The target was a bacterial amidohydrolase-related domain-containing protein.

Target sequence: MKTMGWLVLAVAAAVGAEPARAQPLPIFDAHIHYSQPDWDQLGPERVLAILKDANVRRALVSSTPDDGTLKLHEKAPTMIVPFLRPYRTQGDMASWPRDLGVAAYVEERLKRGIYKGIGEFHLGTADVEAPVVTRFAELAVQHGLFFEVHVDDVTVERLLTRYPRVRIIWAHAGMSASAATVGRLVDRFPNLWVELSLRSDVAPGGSLDGEWRALFLRHPDRFLVGTDTWVTSRWPSLPDGMREIQRWLAQLPRDVAEQIAHRNGERLFPAPSP

Starting minibinder: MRRRRLSKRDILSEAKDFLEFLQQNMKEFNEKEMQAFAYDFLYQISGNFNVDPKIFRRGGKLKLIIYFR

The two are predicted to dock like this:
């Protein structure tokens, strides 16, 4: 009698074990808006939870109208770095540099004593010396405020040259400016920091660009990450955007990654003392 | 000249968010202003392409058409 043994064919799949990823870095998000269209869909508690779940320790917030920034700052005063956006409504975006009503609006709201900067604002090169811009620069020097500016490379150079005592956060790395152009301006101007929201060219396809990598190594203290919640749909997508940021940060030396992720922002905007 | 490089997919993704921004703020802008903002925005993000946006109303919603040249 032949006993039939069951032969179990074990197919060994080659399981490539990837190393466990490091824990996500703490984040200083240097570019958040919580503007009026967001409020009906997303309450302050909900958006603060989104930030915390994405490992955002501190957030630089500016809003149109400014009430959105106040809604968040009142609930989380140690987390939120309030900036005063000089837009009473989004309609001010194109006309504010020559509208003295905007200057009056900003002067009145600055009396709250909470703001760390003026912005984010849009500006063209022709308006660098417009009356409202000159007034904002005076207020910034007087109160130790930053500008956060959405401007091109020509305009930011003009601002830095004309107002050398104002510290400037350059939103989106100038949107259209190359890494090489950004590098030349950072080399030249010690009062310039560069915020990186909307710059998918930093890590196209998830791989950190070599020119951006070299620039971060040369100036590890001059860059800030941001997610830019300028439309309501960017709030639920913020965790995905932050995973992309964490992915390219992980391709830098740890000290450089920690500076860009959070230590630069924490140095510029120390937590309030009790 | 010294401009960042983006794919058409990246440009379209950013343009979708821009359309949402205009839709959420329609009361602040007339159609000529919205068309001018579309030109300015797409010029900022499309440095390696020549793009021609058209924005208009259809059925109470904004539509954005982008011609890549």
């Amino acid at each position: 009698m032949k006993t039939m043994g069951w032969l179990v064919l074990a197919v060994a799949a080659a399981v490539g074990a990837e190393p466990a990823r490091a824990q996500p870095l703490p984040i200083f998000d240097a570019h958040i808006h919580y503007s009026q269209p967001d409020w009906d869909q997303l309450g302050p508690e909900r958006v603060l939870a989104i930030l915390k779940d994405a490992n955002v320790r501190r957030a630089l917030v500016s809003s149109t109208p400014d009430d959105g920034t106040l809604k968040l700052h009142e609930k989380a005063p140690t987390m939120i770095v309030p900036f005063l956006r000089p837009y009473r409504t989004q309609g001010d975006m194109a006309s504010w540099p020559r509208d003295l009503g905007v200057a009056a609006y900003v002067e009145e709201r600055l009396k709250r004593g909470i703001y760390k900067g003026i912005g984010e604002f849009h500006l063209g090169t022709a308006d660098v010396e417009a009356p409202v811009v000159t007034r904002f620069a005076e207020l910034a020097v007087q109160h130790g405020l930053f500008f956060e500016v959405h401007v091109d490379d020509v305009t930011v150079e003009r601002l830095l040259t004309r107002y050398p005592r104002v510290r400037i956060i350059w939103a989106h790395a100038g949107m259209s400016a190359s890494a090489a152009t950004v590098g030349r301006l950072v080399d030249r101007f010690p009062n310039l920091w560069v915020e990186l929201s909307l710059r998918s060219d930093v890590a196209p396809g998830g791989s950190l660009d070599g020119e951006w990598r070299a620039l971060f190594l040369r100036h590890p203290d001059r860059f800030l990450v941001g997610t830019d919640t300028w439309v309501t749909s960017r709030w639920p997508s913020l965790p995905d955007g932050m995973r992309e940021i964490q992915r390219w940060l992980a391709q830098l030396p740890r000290d450089v990654a920690e500076q860009i992720a959070h230590r630069n922002g924490e140095r510029l905007f120390p937590a309030p003392s009790p | 000249m010294r401009r960042r490089r983006l794919s058409k997919r990246d440009i379209l993704s950013e343009a979708k968010d821009f359309l949402e921004f205009l839709q959420q703020n329609m009361k602040e802008f007339n159609e000529k202003e919205m068309q001018a903002f579309a030109y300015d925005f797409l010029y900022q993000i499309s440095g390696n392409f020549n793009v021609d946006p058209k924005i208009f109303r259809r059925g109470g919603k904004l539509k954005l058409i982008i011609y890549f040249r």

All structures and outcomes described here were computed, and none was measured in an experiment.

The first variant made R2K+D17Q+E20N in the starting design, and predicted affinity was far lower. The model could not place it reliably. On the binder's first helix, D17 had formed a salt bridge with target R234, and E20 had hydrogen-bonded to the backbone and side chain of target S233. Neutral amides cannot form salt bridges and are weaker acceptors, so these changes seemed likelier causes than the one at binder R2, which had only grazed the target.

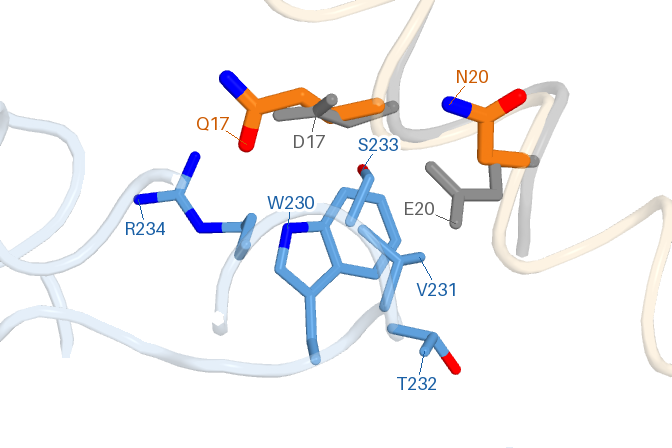
D17Q+E20N laid onto the earlier pose near target W230, V231, S233 and R234, with old side chains gray, new ones orange and target residues blue. The close-ups each come from a single predicted structure, whose polar contacts are dashed; only those that persist from model to model count as bonds in the text.

R2Q+E20D+E28G was strongly disfavored by the calculation and yielded no dependable pose. Aspartate kept the charge at binder position 20 but may have been too short to reach target S233. Glycine removed the side chain that had hydrogen-bonded to target T89, and it also tends to destabilize helices.

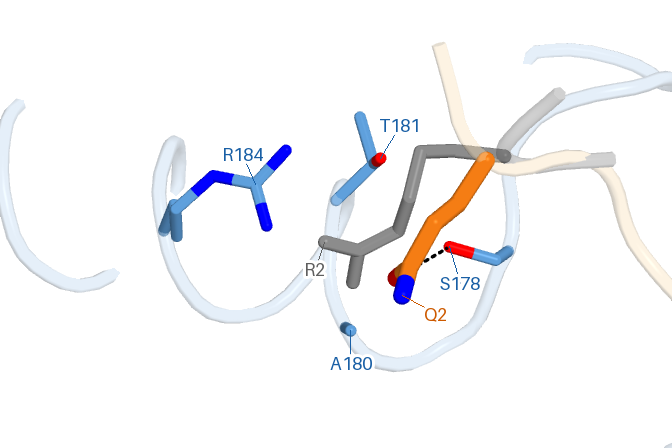
R2Q beside target S178, A180, T181 and R184.

With D10E+I45F, the modelled interface deteriorated sharply, leaving the binder's position uncertain. Binder D10 had only brushed target S200, while I45, on the second helix, had rested against target M175. Both changes added size while keeping the general chemistry, and the old contacts did not explain so large a loss.

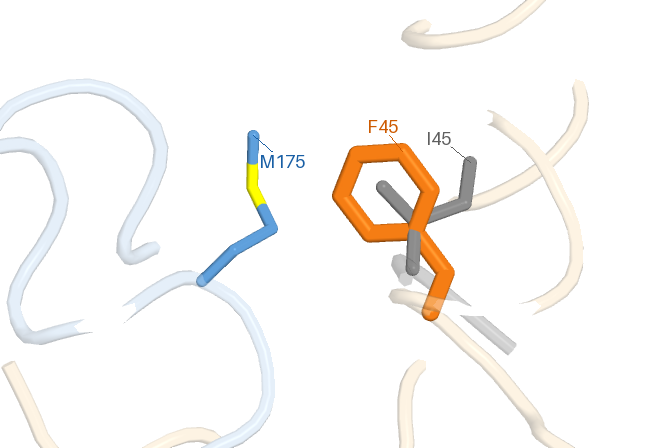
I45F laid onto the earlier pose beside target M175.

D17I+Q24W+F29H was much less likely to bind, by the model, which found no convincing placement. Isoleucine could not keep the salt bridge to target R234. Binder Q24 had lain against target P37 and hydrogen-bonded to T232, a spot that tryptophan may have crowded. Histidine made binder position 29, a loop contact with target Q90 and M93, more polar.

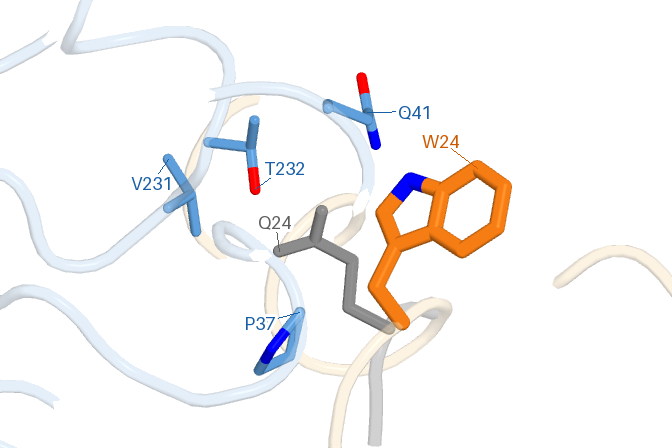
Q24W laid onto the earlier pose among target P37, Q41, V231 and T232.

Predicted affinity was also far lower for Q24K+F37N+Q44H, with no trustworthy complex to inspect. Binder F37 had covered target M93 and A94, a nonpolar patch that asparagine would suit poorly. The two binder glutamines had hydrogen-bonded to target T232 and H150, respectively, and their replacements differed in reach and bonding geometry. Any of the three changes could have contributed.

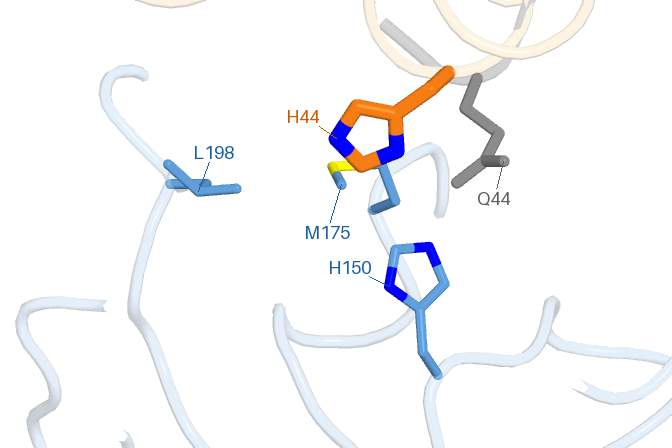
Q44H laid onto the earlier pose near target H150, M175 and L198.

The calculation heavily disfavored R3Y+E20K+F21L and left its binding mode unresolved. Binder F21 had nestled among target Q90, M93, W230 and V231, where leucine would offer less surface and no aromatic ring. Lysine at binder position 20 could not accept the hydrogen bonds from target S233. Binder R3 had been only a marginal contact.

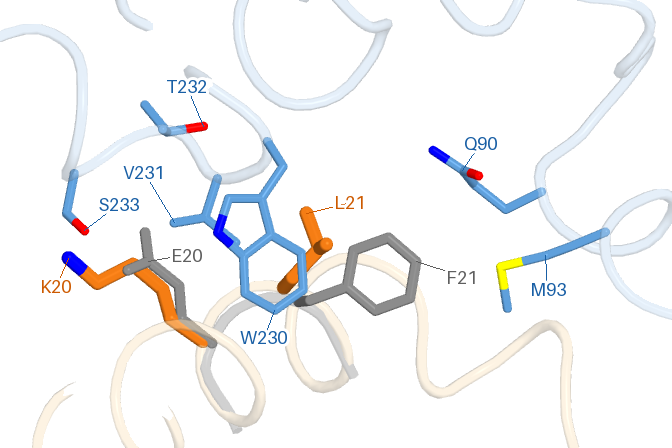
F21L+E20K laid onto the earlier pose against target Q90, M93, W230, V231 and S233.

R4M+D10I+E20R made the modelled interface much worse, and no reliable pose emerged. Binder R4, in the N-terminal loop, had hydrogen-bonded to the backbone of target M175 and L198, which a methionine side chain could not reproduce. Yet this was also another loss of binder E20, so the result said little about position 4 alone.

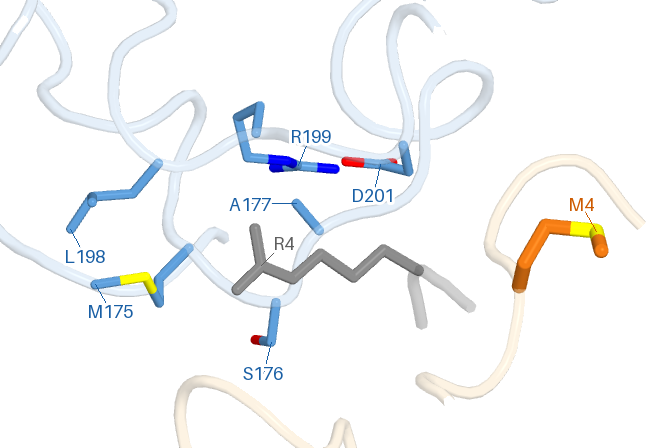
R4M laid onto the earlier pose near target M175, S176, L198, R199 and D201.

F18V+I45F was favored by the calculation and became the incumbent. Binder V18 still touched target W230, and F45 took over the contact with target M175, whose flexible sulfur-bearing side chain generally suits aromatic rings. Binder F37 gained contact with target W230 and lost A94. Since I45F had fared badly alongside D10E, its value appeared to depend on context. The smaller valine may have made room for the binder's rings to rearrange.

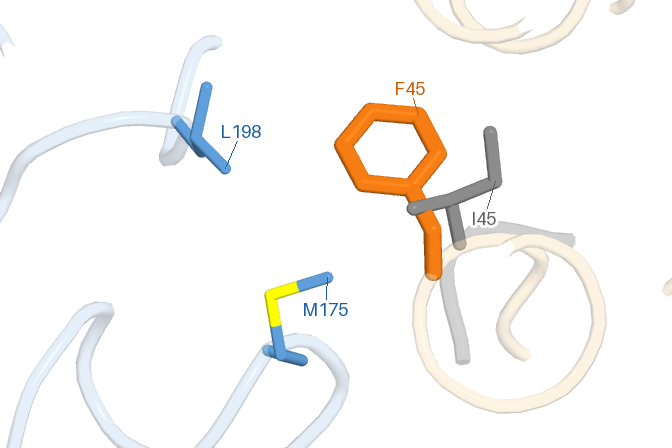
I45F next to target M175 and L198.

Predicted affinity was lower after R2K+E14Q+E28R. In the incumbent, binder R2 had formed a salt bridge with target D153 and a backbone hydrogen bond with S178. K2 held neither, despite retaining the charge. Binder R28 touched target T89 but lost the glutamate's hydrogen bond to it and the contact with Q90. Those losses seemed more important than the change at binder position 14, which stayed peripheral.

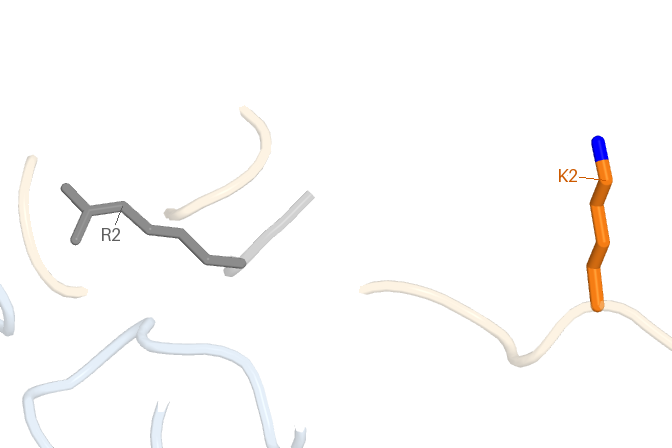
R2K with the old binder laid onto the new pose, and no target residue close enough to be drawn.

E20F+Q24M left the binder far less likely to bind, by the model, and without a credible placement. Binder E20 had hydrogen-bonded to the backbone of target T232 and to S233, while Q24 had bonded to T232. Nonpolar replacements would cover these groups without satisfying them, a plausible reason for the loss.

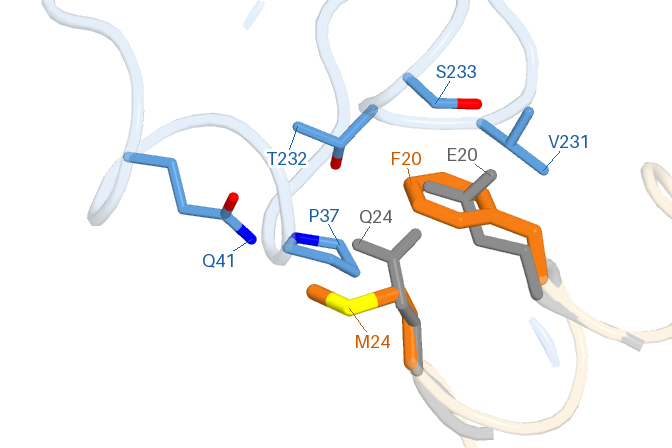
E20F+Q24M laid onto the earlier pose near target P37, V231, T232 and S233.

The modelled interface deteriorated greatly with R2L+D17F+Q24N, and the binder adopted a different pose. Binder F17 lay against target H150, H172, M175 and L198, away from the aspartate's partners W230, V231 and R234. Binder N24 moved to target S200, and L2 made no lasting contact. The ring found hydrophobic company, but apparently not enough to repay the lost salt bridges to target R234 and D153.

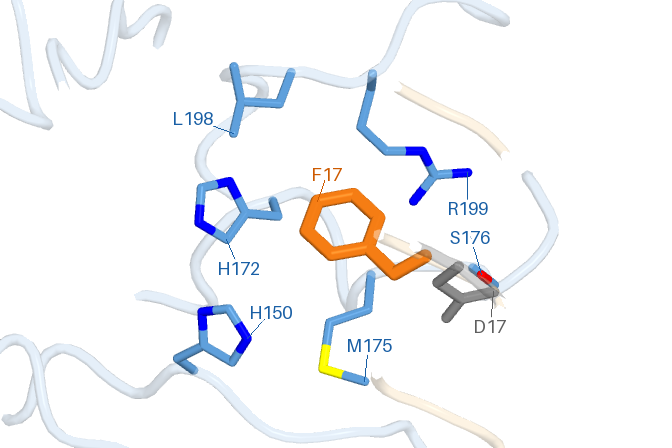
D17F near target H150, H172, M175 and L198, with the old binder laid onto the new pose.

For R4N+F21T, predicted affinity was much lower and the pose was uncertain. Asparagine could not keep the salt bridge that binder R4 had made with target D201 in the incumbent. Threonine, small and a poor helix former, would leave much of the space between target M93 and W230 empty, making F21T a strong suspect.

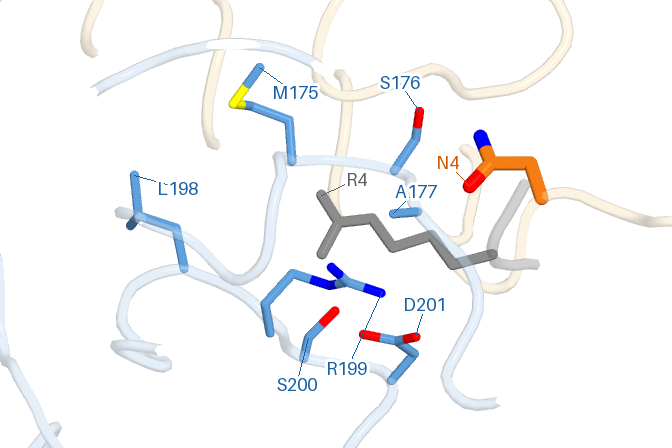
R4N beside target M175, S176, L198, R199 and D201.

E28S+F29H+F45H was disfavored by the calculation. Binder S28 and H29 both fell out of regular contact, giving up target T89 and Q90. Binder H45 still lay against target M175 and also reached L198, but binder F37 lost target M93 and W230. The cost therefore seemed to lie mainly around target T89 to M93, although a more polar ring at binder position 45 may have added to it.

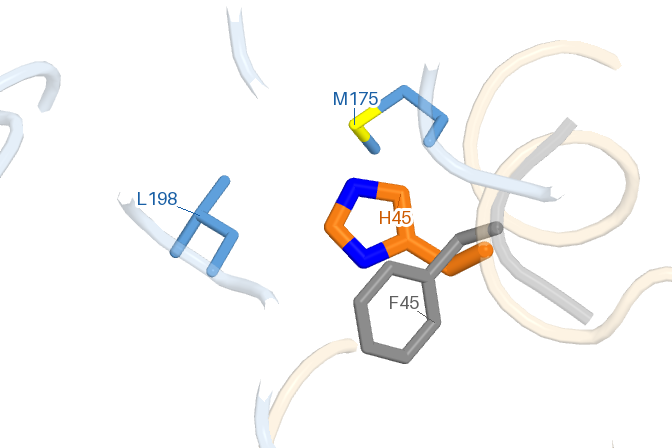
F45H against target M175 and L198.

With R4Y+D10E+E28D, the modelled interface improved, and this variant became the incumbent. Binder Y4 rested against target D201, giving up the arginine's salt bridge and hydrogen bonds but also removing a positive charge near target R199. Binder D28 traded the hydrogen bond to target T89 for one to the backbone of Q90, while E10 still only skimmed target S200. Binder F45 gained a backbone hydrogen bond to target S176, and binder Q44 lost target H150 and M175. With gains and losses so mixed, no single change could take the credit, but arginine was evidently dispensable at position 4.

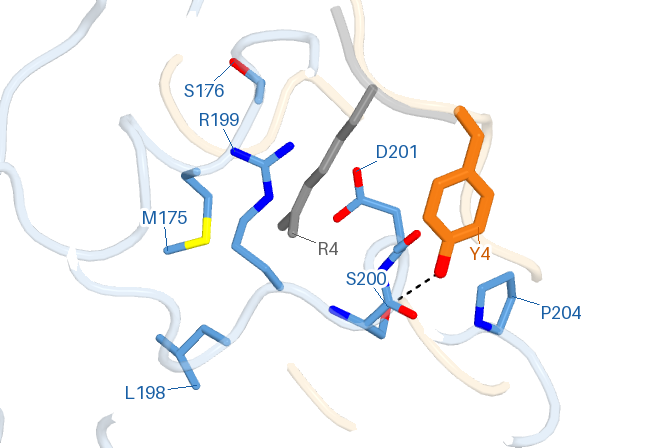
R4Y near target S176, R199, S200 and D201.

F21Y+N25S was far less likely to bind, by the model, which could not settle on a pose. Tyrosine added a hydroxyl to the binder ring enclosed by target Q90, M93, W230 and V231, and burying that group without a partner would be costly. Serine may also have lost the contact that binder N25 had made with target Q90.

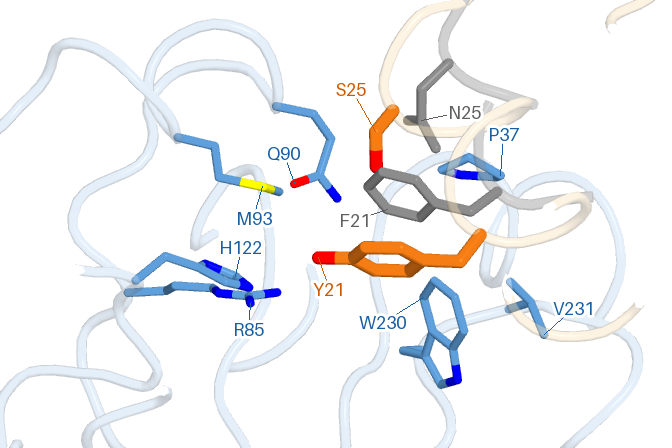
F21Y+N25S laid onto the earlier pose near target Q90, M93, W230 and V231.

E10R+F21W+F45S brought a much lower predicted affinity. Binder W21 kept the phenylalanine's neighbors, and R10 remained at the margin. The clearest loss was at binder position 45, where phenylalanine had contacted target H150, V151, M175 and S176, but serine only brushed M175. Binder Q44 recovered target H150 and M175, and binder F29 reached target G91, without compensating. The emptied hydrophobic site was the likeliest cause, though tryptophan may also have fitted less well.

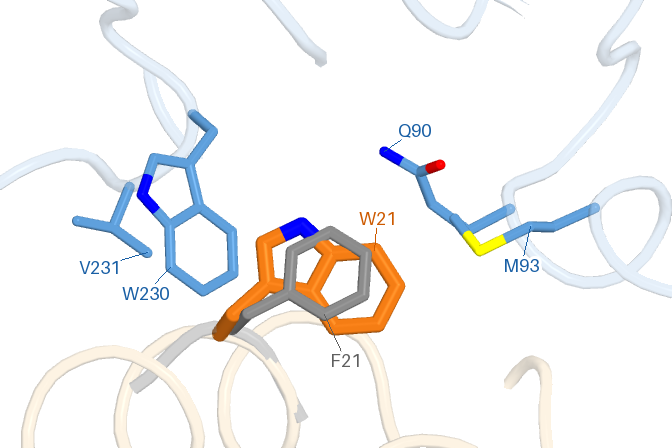
F21W among target Q90, M93, W230 and V231.

The calculation favored E14L+F41T+R58E, which replaced the incumbent. Binder T41 gave up the ring's contacts with target M175 and W230, L14 just reached W230, and E58, on a binder strand, stayed clear of the interface. New hydrogen bonds appeared elsewhere, from binder R3 and the backbone of Y4 to target S176, and from binder E10 to target S200. Binder F45 lost its backbone bond to S176. The changed residues' own contacts did not explain the gain, which may have come from a slight reseating of the binder.

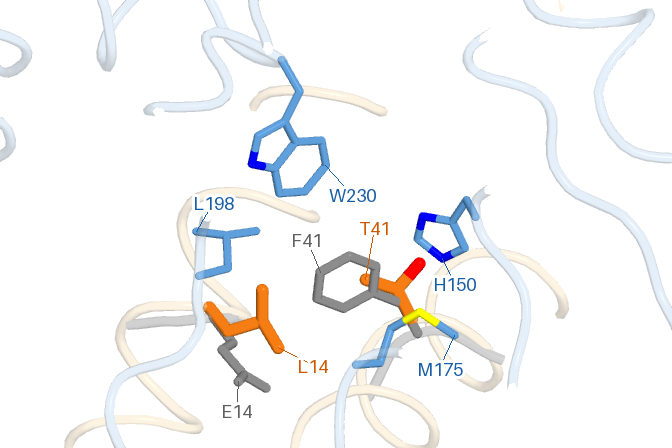
F41T+E14L near target H150, M175, L198 and W230.

That variant was the best overall, carrying R4Y+D10E+E14L+F18V+E28D+F41T+I45F+R58E. Its predicted affinity was far higher than the starting design's, and its interface was modelled with confidence.

Final sequence: MRRYRLSKREILSLAKDVLEFLQQNMKDFNEKEMQAFAYDTLYQFSGNFNVDPKIFREGGKLKLIIYFR

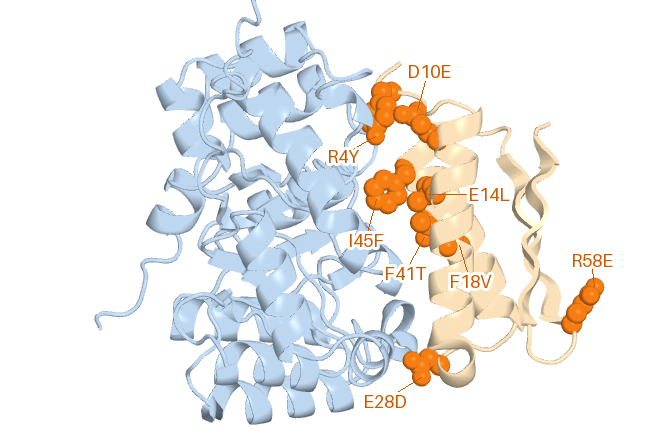
The final complex, with the target pale blue, the binder pale orange and side chains that differ from the start as orange spheres.

The predictions favored a binder whose first helix met target W230 to R234 with D17 for the salt bridge to R234, E20 and Q24 for hydrogen bonds to T232 and S233, and F21 between M93 and W230. Every variant that altered one of these four was strongly disfavored, although each carried other changes too.

The preferred second helix placed F37 against target M93 and W230, and F45 against target H150, H172, M175 and L198, with binder Q44 hydrogen-bonding to H150. Smaller side chains were accommodated at binder positions 18 and 41, so bulk was not needed everywhere. Around target Q90, the calculation favored an acidic residue at binder position 28, with N25 and F29 retained. At the binder's N-terminus, it favored R2 paired with target D153 and hydrogen bonds to target S176 and S178, while accepting tyrosine at position 4. Binder E10 added a bond to target S200.

The changes to avoid, by these predictions, were neutralizing binder D17, shortening or reversing the charge of E20, putting nonpolar side chains in place of the partners of target T232 and S233, resizing F21, and making binder positions 29, 37 or 45 polar.